Engineer: The target is prefoldin subunit beta from Candidatus Bathyarchaeota.

Target sequence: MGAGCLRGRTMSNVQLPPNIQERLARLQQLQSTLQSLLLQKQRLDLELNETERALKTLEGVSSETKVYRSVGAILVEKKRDELVKELTERKEFLEMRSKVIEKQEKKTRERLTSLQRTLQKELSQGAAPGGP

Starting minibinder: GDEEIIEQLEAVEKTADKGNESWAVLVIPKDKKTAKKMLKIALKFLRKAIKNGGSPKRIAALIQVIKLVIEQLKEQ

The predicted pose of the binder on its target:
């Protein structure tokens, strides 16, 4: 009758011990936090790529060449060296923010992994028959 | 070459649509041959934006690019 001799029990919130329910809720919170961090990182990566592309466009451009920064629909004249400096500072700022997000992501993943391991052990001990 | 001009014009269009959240740059070439090429490509971009119903912001930014290139050509 069905796969295997024993059919596993359905784990529902109504039947779970309170500390297991708490761990599941925390797991969901950590997963939500991780998703938010990944979206922030994606946005930072896009901004960094735009900044790097702008710096590449200015490579080999002489100081006498007219250069503009695009701000919305408006083009603002800038000196080439000034714009390179501003873009370099922006790149460094974005890289710093990206490192902060990466540290938070790593910490969140470690907490998630640790909680998953703890939960798996607790569920295995509760689901297994007593003793070896 | 043409790819650099195209990339700059695409970045200008994207920045116009997004507002002030981008840092796209535009280089107006001093070289007459390159400036004429940029003008030709920018007019093509403008024609495409008008034909496809591009946003007013995108069209305004392309017109500004064209004006700047023409001013550069006049200075020669």
């Amino acid at each position: 009758m069905g796969a295997g001799c024993l059919r596993g029990r359905t784990m529902s919130n109504v039947q779970l011990p309170p500390n297991i329910q708490e761990r599941l809720a925390r797991l969901q919170q950590l997963q939500s936090t991780l998703q938010s961090l990944l979206l922030q990182k994606q946005r930072l990566d896009l901004e960094l790529n735009e900044t790097e592309r702008a710096l590449k466009t200015l490579e080999g451009v002489s100081s006498e060449t007219k250069v503009y920064r695009s701000v919305g629909a408006i083009l603002v004249e800038k000196k080439r060296d000034e714009l390179v400096k501003e873009l370099t500072e922006r790149k460094e700022f974005l890289e710093m923010r990206s490192k902060v997000i990466e540290k938070q992501e790593k910490k969140t993943r470690e907490r998630l992994t640790s909680l998953q391991r703890t939960l798996q052990k607790e569920l295995s001990q509760g689901a297994a028959p007593g003793g070896p | 070459g043409d790819e650099e001009i195209i990339e700059q014009l695409e970045a200008v269009e994207k920045t116009a649509d997004k507002g002030n959240e981008s840092w796209a740059v535009l280089v107006i070439p001093k070289d007459k041959k390159t400036a004429k090429k940029m003008l030709k490509i920018a007019l093509k971009f403008l024609r495409k934006a008008i034909k496809n119903g591009g946003s007013p912001k995108r069209i305004a930014a392309l017109i500004q690019v064209i004006k700047l290139v023409i001013e550069q050509l006049k200075e020669q």

Analyst: All structures and outcomes here are a model's predictions, plausible but unconfirmed by measurement.

Engineer: The first trial puts K14N in the binder's helix 1 and A61I in helix 3. What happens?

Analyst: Predicted binding is stronger, and this becomes the current lead. Binder A61 rested against target A73, and isoleucine reaches target L75 as well, while N14 gives up a faint contact with target E50. Binder S22 and A24 gain hydrogen bonds to target S70, though T15 and L26 lose some packing. The added hydrophobic reach probably helps, but neither substitution is tested alone.

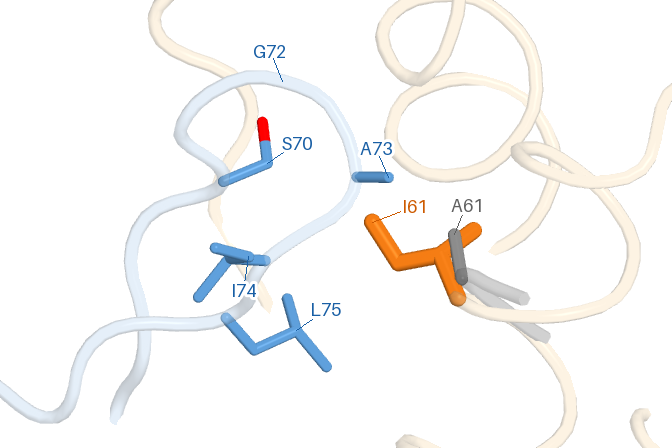
Binder A61I near target S70, A73 and L75, with the old side chain gray, the new one orange and target residues blue. Dashes in these pictures mark polar contacts in a single prediction; a bond that most other predictions lack is treated as absent in the text.

Engineer: What about K30N, in a binder loop, with Q64Y in helix 3?

Analyst: Computed binding goes down. Binder Q64 hydrogen-bonded to the backbone of target A73 and L75, whereas tyrosine only leans on L75. Binder N30 trades a salt bridge with target E64 for a hydrogen bond to target T65. Either exchange could be costly.

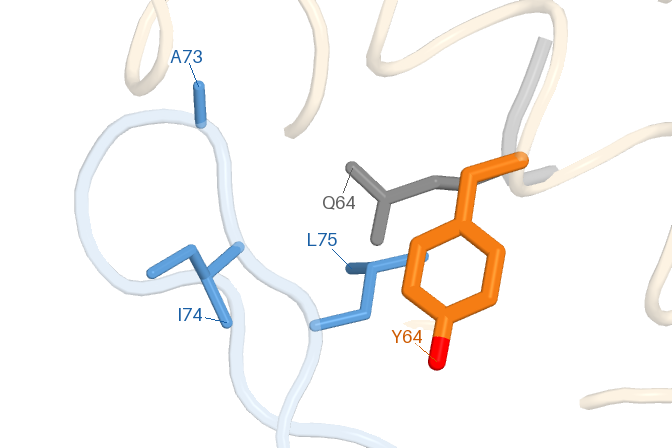
Binder Q64Y beside target A73, I74 and L75.

Engineer: And the loop substitutions N20P, S22G and K30E?

Analyst: Predicted affinity is about the same, so the current lead stays. Binder P20 gains a backbone hydrogen bond to target R69, and G22 keeps its own but loses the serine's bond to target S70. The salt bridge to target E64 disappears as another forms between binder K18 and target E50. Gains and losses may cancel.

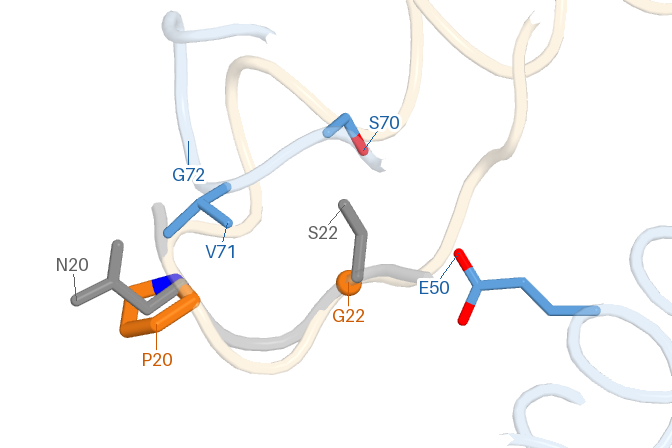
Binder S22G and N20P with target E50, S70, V71 and G72.

Engineer: How do N20H, V27F and I61V fare together?

Analyst: They make a much poorer predicted binder. On the binder's strand, V27 sat against target V61 and V67, and phenylalanine spreads onto target T57 and T65 too. The shorter valine at binder position 61 still meets target A73 and L75, and H20 only grazes target V71. Binder S22 and A24 lose hydrogen bonds to target S70, so the extra contact may come at the expense of fit.

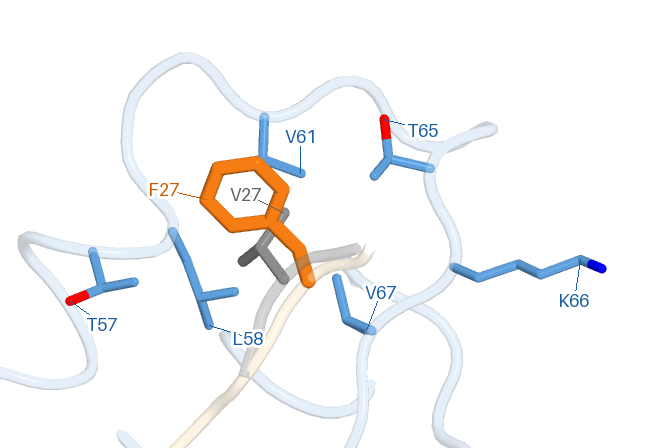
Binder V27F among target T57, V61, T65 and V67.

Engineer: What does T15L in helix 1 do, paired with N20Y?

Analyst: Predicted affinity decreases. Binder T15 hydrogen-bonded to target S70; leucine, which has no hydroxyl, lies against target E50 instead. Binder Y20 finds no lasting contact. The binder's loop also loses the bonds from S22 to target S70 and from W23 to target E50, which may outweigh a new salt bridge from binder K18 to E50.

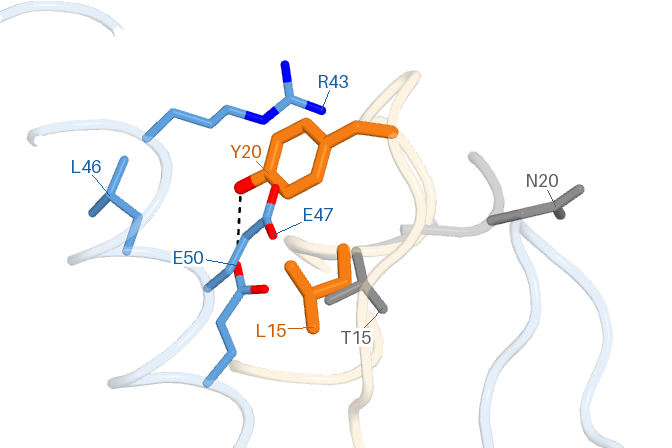
Binder N20Y and T15L near target R43, L46, E47 and E50, with the old binder laid onto the new pose.

Engineer: Suppose V27F comes with I61M.

Analyst: That underperforms in silico. Binder M61 touches target A73 and L75 as isoleucine did, and F27 again extends to target T57 and T65. Both trials with this phenylalanine lose ground, suggesting that the site prefers a compact valine, although both also replace binder I61.

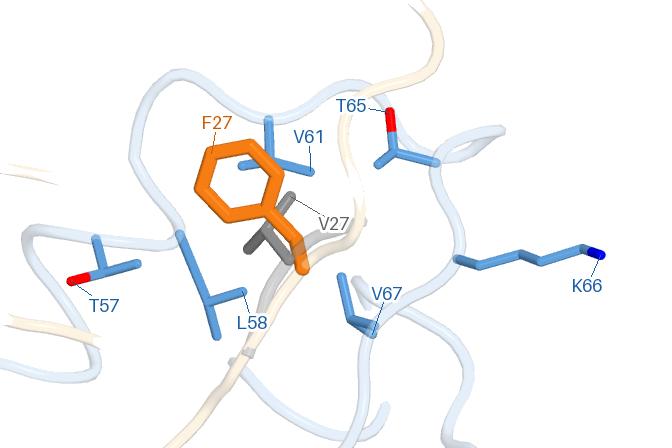
Binder V27F with target T57, L58, V61, T65 and V67.

Engineer: What follows from N20G plus V25T in the strand?

Analyst: Predicted binding is far weaker. Binder V25 nestled among target A54, T57, L58 and L83. Threonine is similar in size, but loses T57 and brings a hydroxyl into a mostly hydrophobic patch, where shedding its water is likely to be costly. Binder G20 gives up only marginal contacts, though glycine might also loosen the loop.

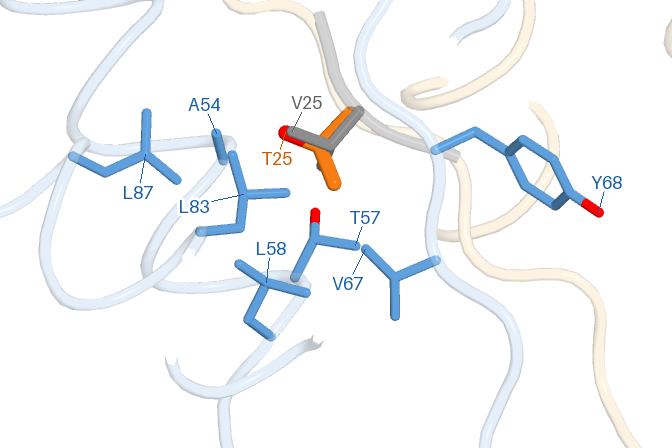
Binder V25T among target A54, T57, L58 and L83.

Engineer: In helix 3, how about Q64D and L68F?

Analyst: Computed binding goes down sharply. Aspartate is shorter than glutamine and lacks its hydrogen-bond donor, and binder D64 loses the bonds to the backbone of target A73 and L75. Binder F68 covers target Y68 and L75 as leucine did, while S22 loses its bond to target S70. A negative charge left unpaired beside the target's backbone is a plausible cause.

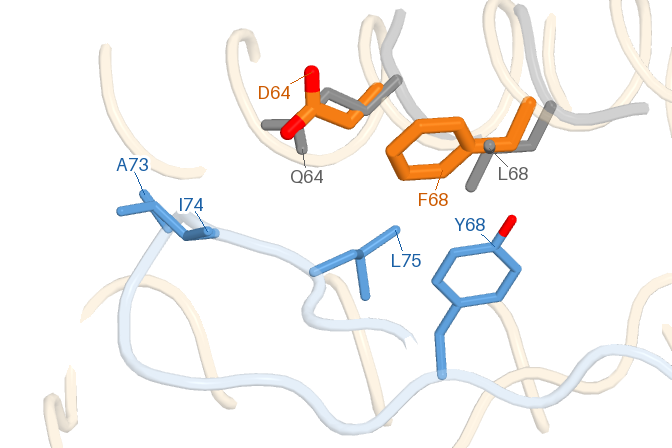
Binder Q64D and L68F beside target Y68, A73 and L75.

Engineer: And K57A with E75K, in the same helix?

Analyst: Predicted binding is essentially unchanged, and neither is kept. Binder A57 retains little of the lysine's contact with target A73. Binder K75 replaces a salt bridge to target K66 with a nearby like charge. That sounds unfavorable, so this charge pair may contribute little, unless K57A offsets the loss.

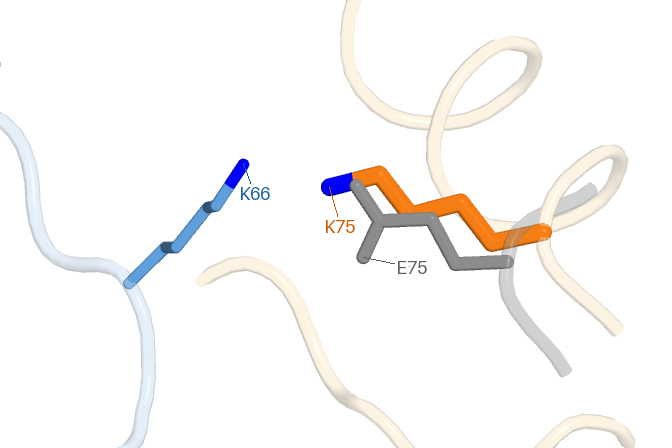
Binder E75K near target K66.

Engineer: What comes of I28V and K30Y in the loop, with V65T in helix 3?

Analyst: Computed binding holds level, so the current lead stands. Binder V28 preserves the backbone pairing with target K66 and the packing against target Y68. Binder position 65 still just brushes target L75, which L26 now contacts. Binder Y30 loses the salt bridge to target E64, again suggesting that the bridge is dispensable.

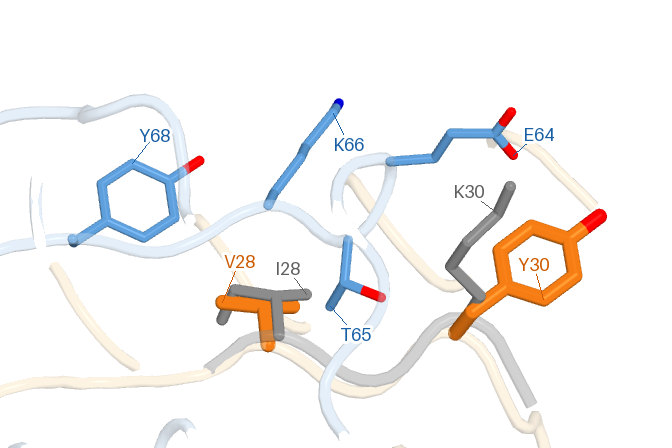
Binder I28V and K30Y with target E64, T65, K66 and Y68.

Engineer: How does the design respond to S22G, A60K and Q64H?

Analyst: Predicted affinity increases, and all three join the current lead. Binder A60 had no stable contact, but the longer lysine reaches target A73. Binder H64 keeps a hydrogen bond to the backbone of target L75, loses the one to A73, and lays its ring against I74 and L75. Binder G22 retains the backbone bond to target R69 without the serine's bond to S70. Elsewhere, binder K18 and W23 gain contacts with target E50, and L26 with target L75. Histidine's mix of bonding and packing may suit this strand edge, but the gain belongs to the combination.

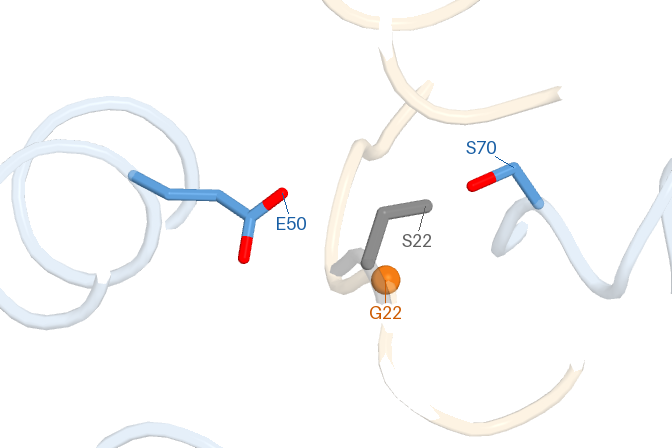
Binder S22G near target E50 and S70.

Engineer: What about A16E in helix 1 and N20D in the loop?

Analyst: The result is a poorer predicted binder. Binder A16 lay lightly against target G72 and A73, while glutamate makes no steady contact. Binder D20 loses the backbone bond that N20 makes to target R69 in the current lead. Bonds from binder T15 to target S70 and from G19 to target G72 also go, so the acidic pair may unsettle the fit around this target turn.

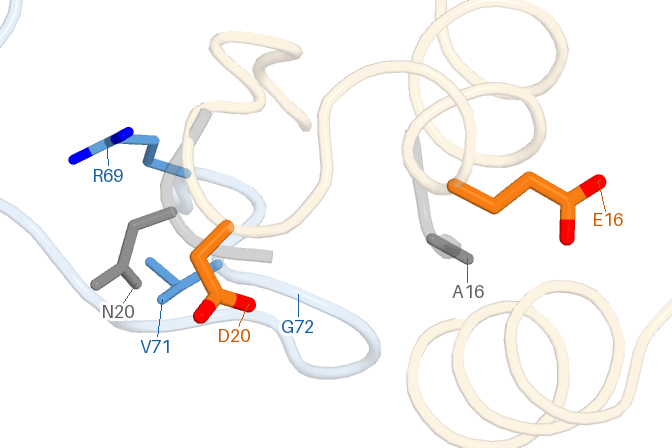
Binder N20D and A16E near target R69, V71 and G72.

Engineer: And W23Y in the loop, together with H64Y?

Analyst: Predicted binding is weaker. Binder W23 spanned target E50, R69, E86, L87 and R90. Tyrosine keeps part of that footprint, adds L83 and hydrogen-bonds to E86, but no longer packs against E50. Binder Y64 loses target I74 and the bond to the L75 backbone, and neighboring packing thins. This echoes Q64Y, though the smaller ring at binder position 23 may also matter.

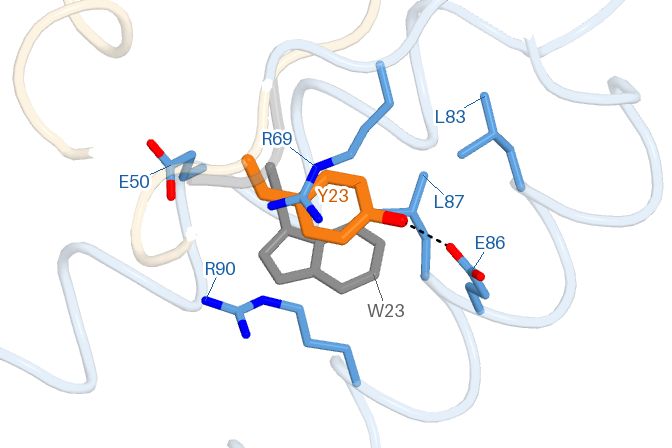
Binder W23Y among target E50, R69, E86, L87 and R90.

Engineer: Staying in that loop, what do G22Q and A24I do?

Analyst: Predicted affinity decreases steeply. Binder G22 and A24 used their backbones to bond to target R69 and S70. The variant cannot be placed reliably on the target, so there are no new contacts to interpret. Perhaps the larger side chains prevent such a close approach.

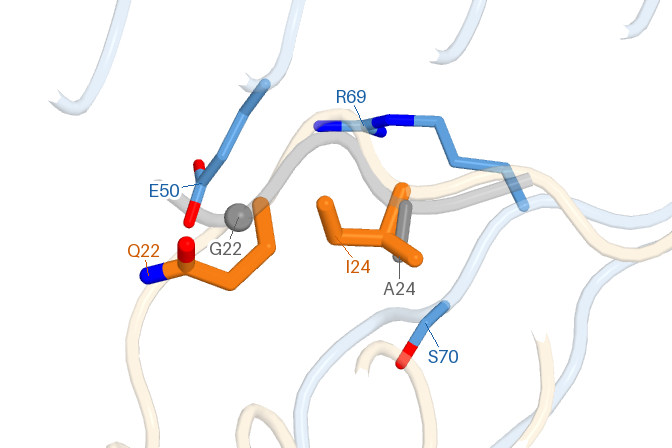
Binder A24I and G22Q with target E50, R69 and S70.

Engineer: How about L26M in the strand, with K57L and Q72H in helix 3?

Analyst: It performs about equally in silico and is not carried forward. Binder M26 keeps the backbone pairing with target Y68 and the contact with target L75, and adds packing on Y68. Binder L57 meets target A73 as lysine did, and H72 loses only a glancing touch with target K66. The main interactions survive, which fits the outcome.

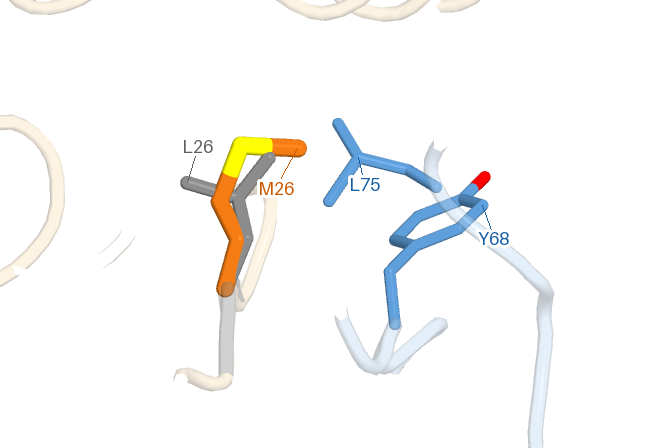
Binder L26M beside target Y68 and L75.

Engineer: What happens with K57A and V65A in helix 3?

Analyst: Computed binding goes up, making this the current lead. Both alanines give up most of their contact, binder position 57 with target A73 and position 65 with target L75. Binder W23 also stops packing against target E50, but I61 gains a backbone hydrogen bond with target A73. Smaller side chains may let the helix settle more snugly. K57A brought no gain alongside E75K, so it cannot take the credit alone.

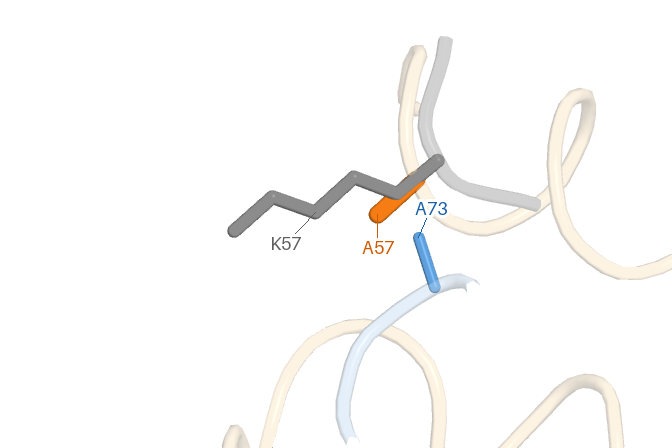
Binder K57A next to target A73.

Engineer: And V25L with L26W, along the strand?

Analyst: The pair underperforms the current lead in silico. Binder L25 keeps target A54 and L58 but loses T57 and L83, despite being larger. Binder W26 keeps its backbone pairing and adds packing on target Y68. Binder Q8, V12 and G19 all lose contacts, suggesting that the bulkier strand disturbs the seating of helix 1 and the loop after it.

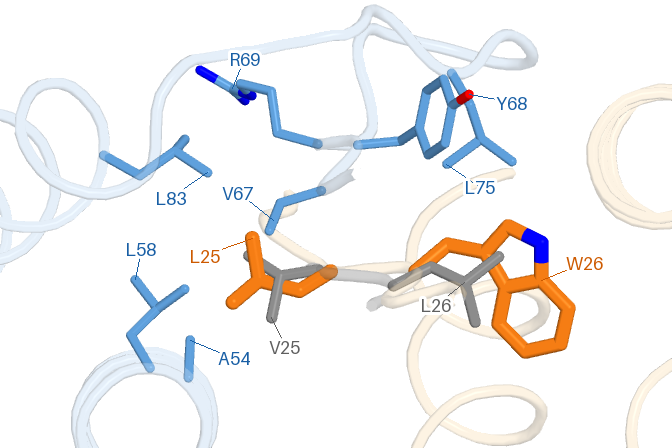
Binder V25L and L26W among target A54, L58, Y68, L75 and L83.

Engineer: What is the effect of A16L, K60Q and E75R?

Analyst: Predicted binding is weaker. Binder L16 skims target G72 and A73 as alanine did, and Q60 still rests on A73. Binder R75 puts a positive charge by target K66 in place of the salt bridge, and I61 loses its backbone bond to target A73. A similar charge reversal was tolerated earlier, so the contacts do not single out a cause.

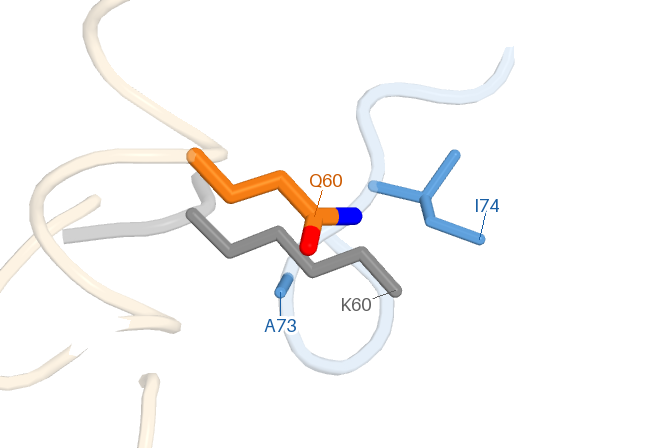
Binder K60Q beside target A73 and I74.

Engineer: How do A16G, V25T and L26M turn out?

Analyst: Computed binding goes down by a wide margin. Binder T25 touches target A54, L83 and L87, losing T57 and L58. Binder G16 loses its light contact, M26 keeps its backbone pairing, and the hydrogen bonds from T15 to target S70 and from G19 to target G72 disappear. L26M was tolerated before, while both trials with V25T fall heavily. That points to the polar threonine, though each also introduces a glycine.

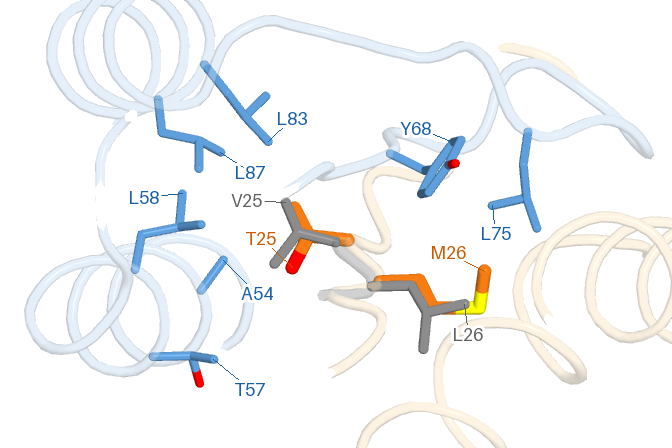
Binder V25T and L26M with target A54, L58, Y68, L75 and L83.

Engineer: Which design is best overall?

Analyst: The one carrying K14N, S22G, K57A, A60K, A61I, Q64H and V65A. It is a far better predicted binder than the start, and its interface is modelled with confidence.

Final sequence: GDEEIIEQLEAVENTADKGNEGWAVLVIPKDKKTAKKMLKIALKFLRKAIKNGGSPARIKILIHAIKLVIEQLKEQ

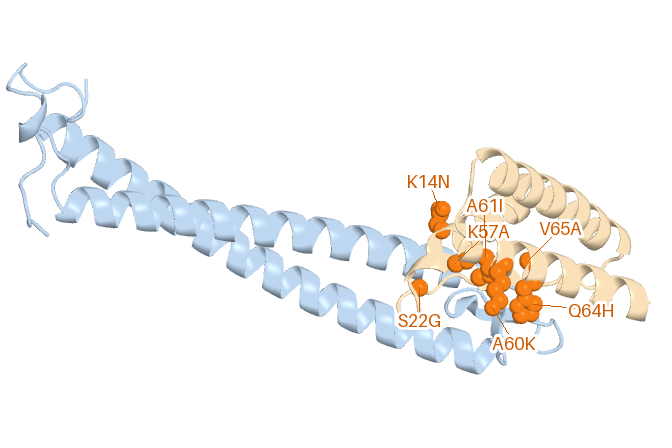
The whole final complex, with the target pale blue, the binder pale orange and side chains that differ from the start as orange spheres.

Engineer: What does this target want from a binder?

Analyst: The predictions favor an extended segment whose backbone, at binder positions 24, 26 and 28, pairs with target S70, Y68 and K66. Its side chains cover the neighboring surface: valine at 25 against target A54, T57, L58 and L83, valine at 27 against target V61, and tryptophan at 23 across target R69, E86, L87 and R90. They also favor small residues at binder positions 22 and 24, and a threonine at 15 that can bond to target S70.

In helix 3, the preferred set is isoleucine at 61 over target A73 to L75, a residue such as histidine at 64 that both packs and bonds to the target backbone, and lysine at 60, with alanines at 57 and 65. The salt bridges from binder positions 30 and 75 appear less important.

Since substitutions come in groups, individual preferences remain inferences. With that limit, the predictions argue against a polar residue at binder position 25, extra bulk at 22, 24, 25 or 27, acidic residues at 16 and 20, and aspartate or tyrosine at 64.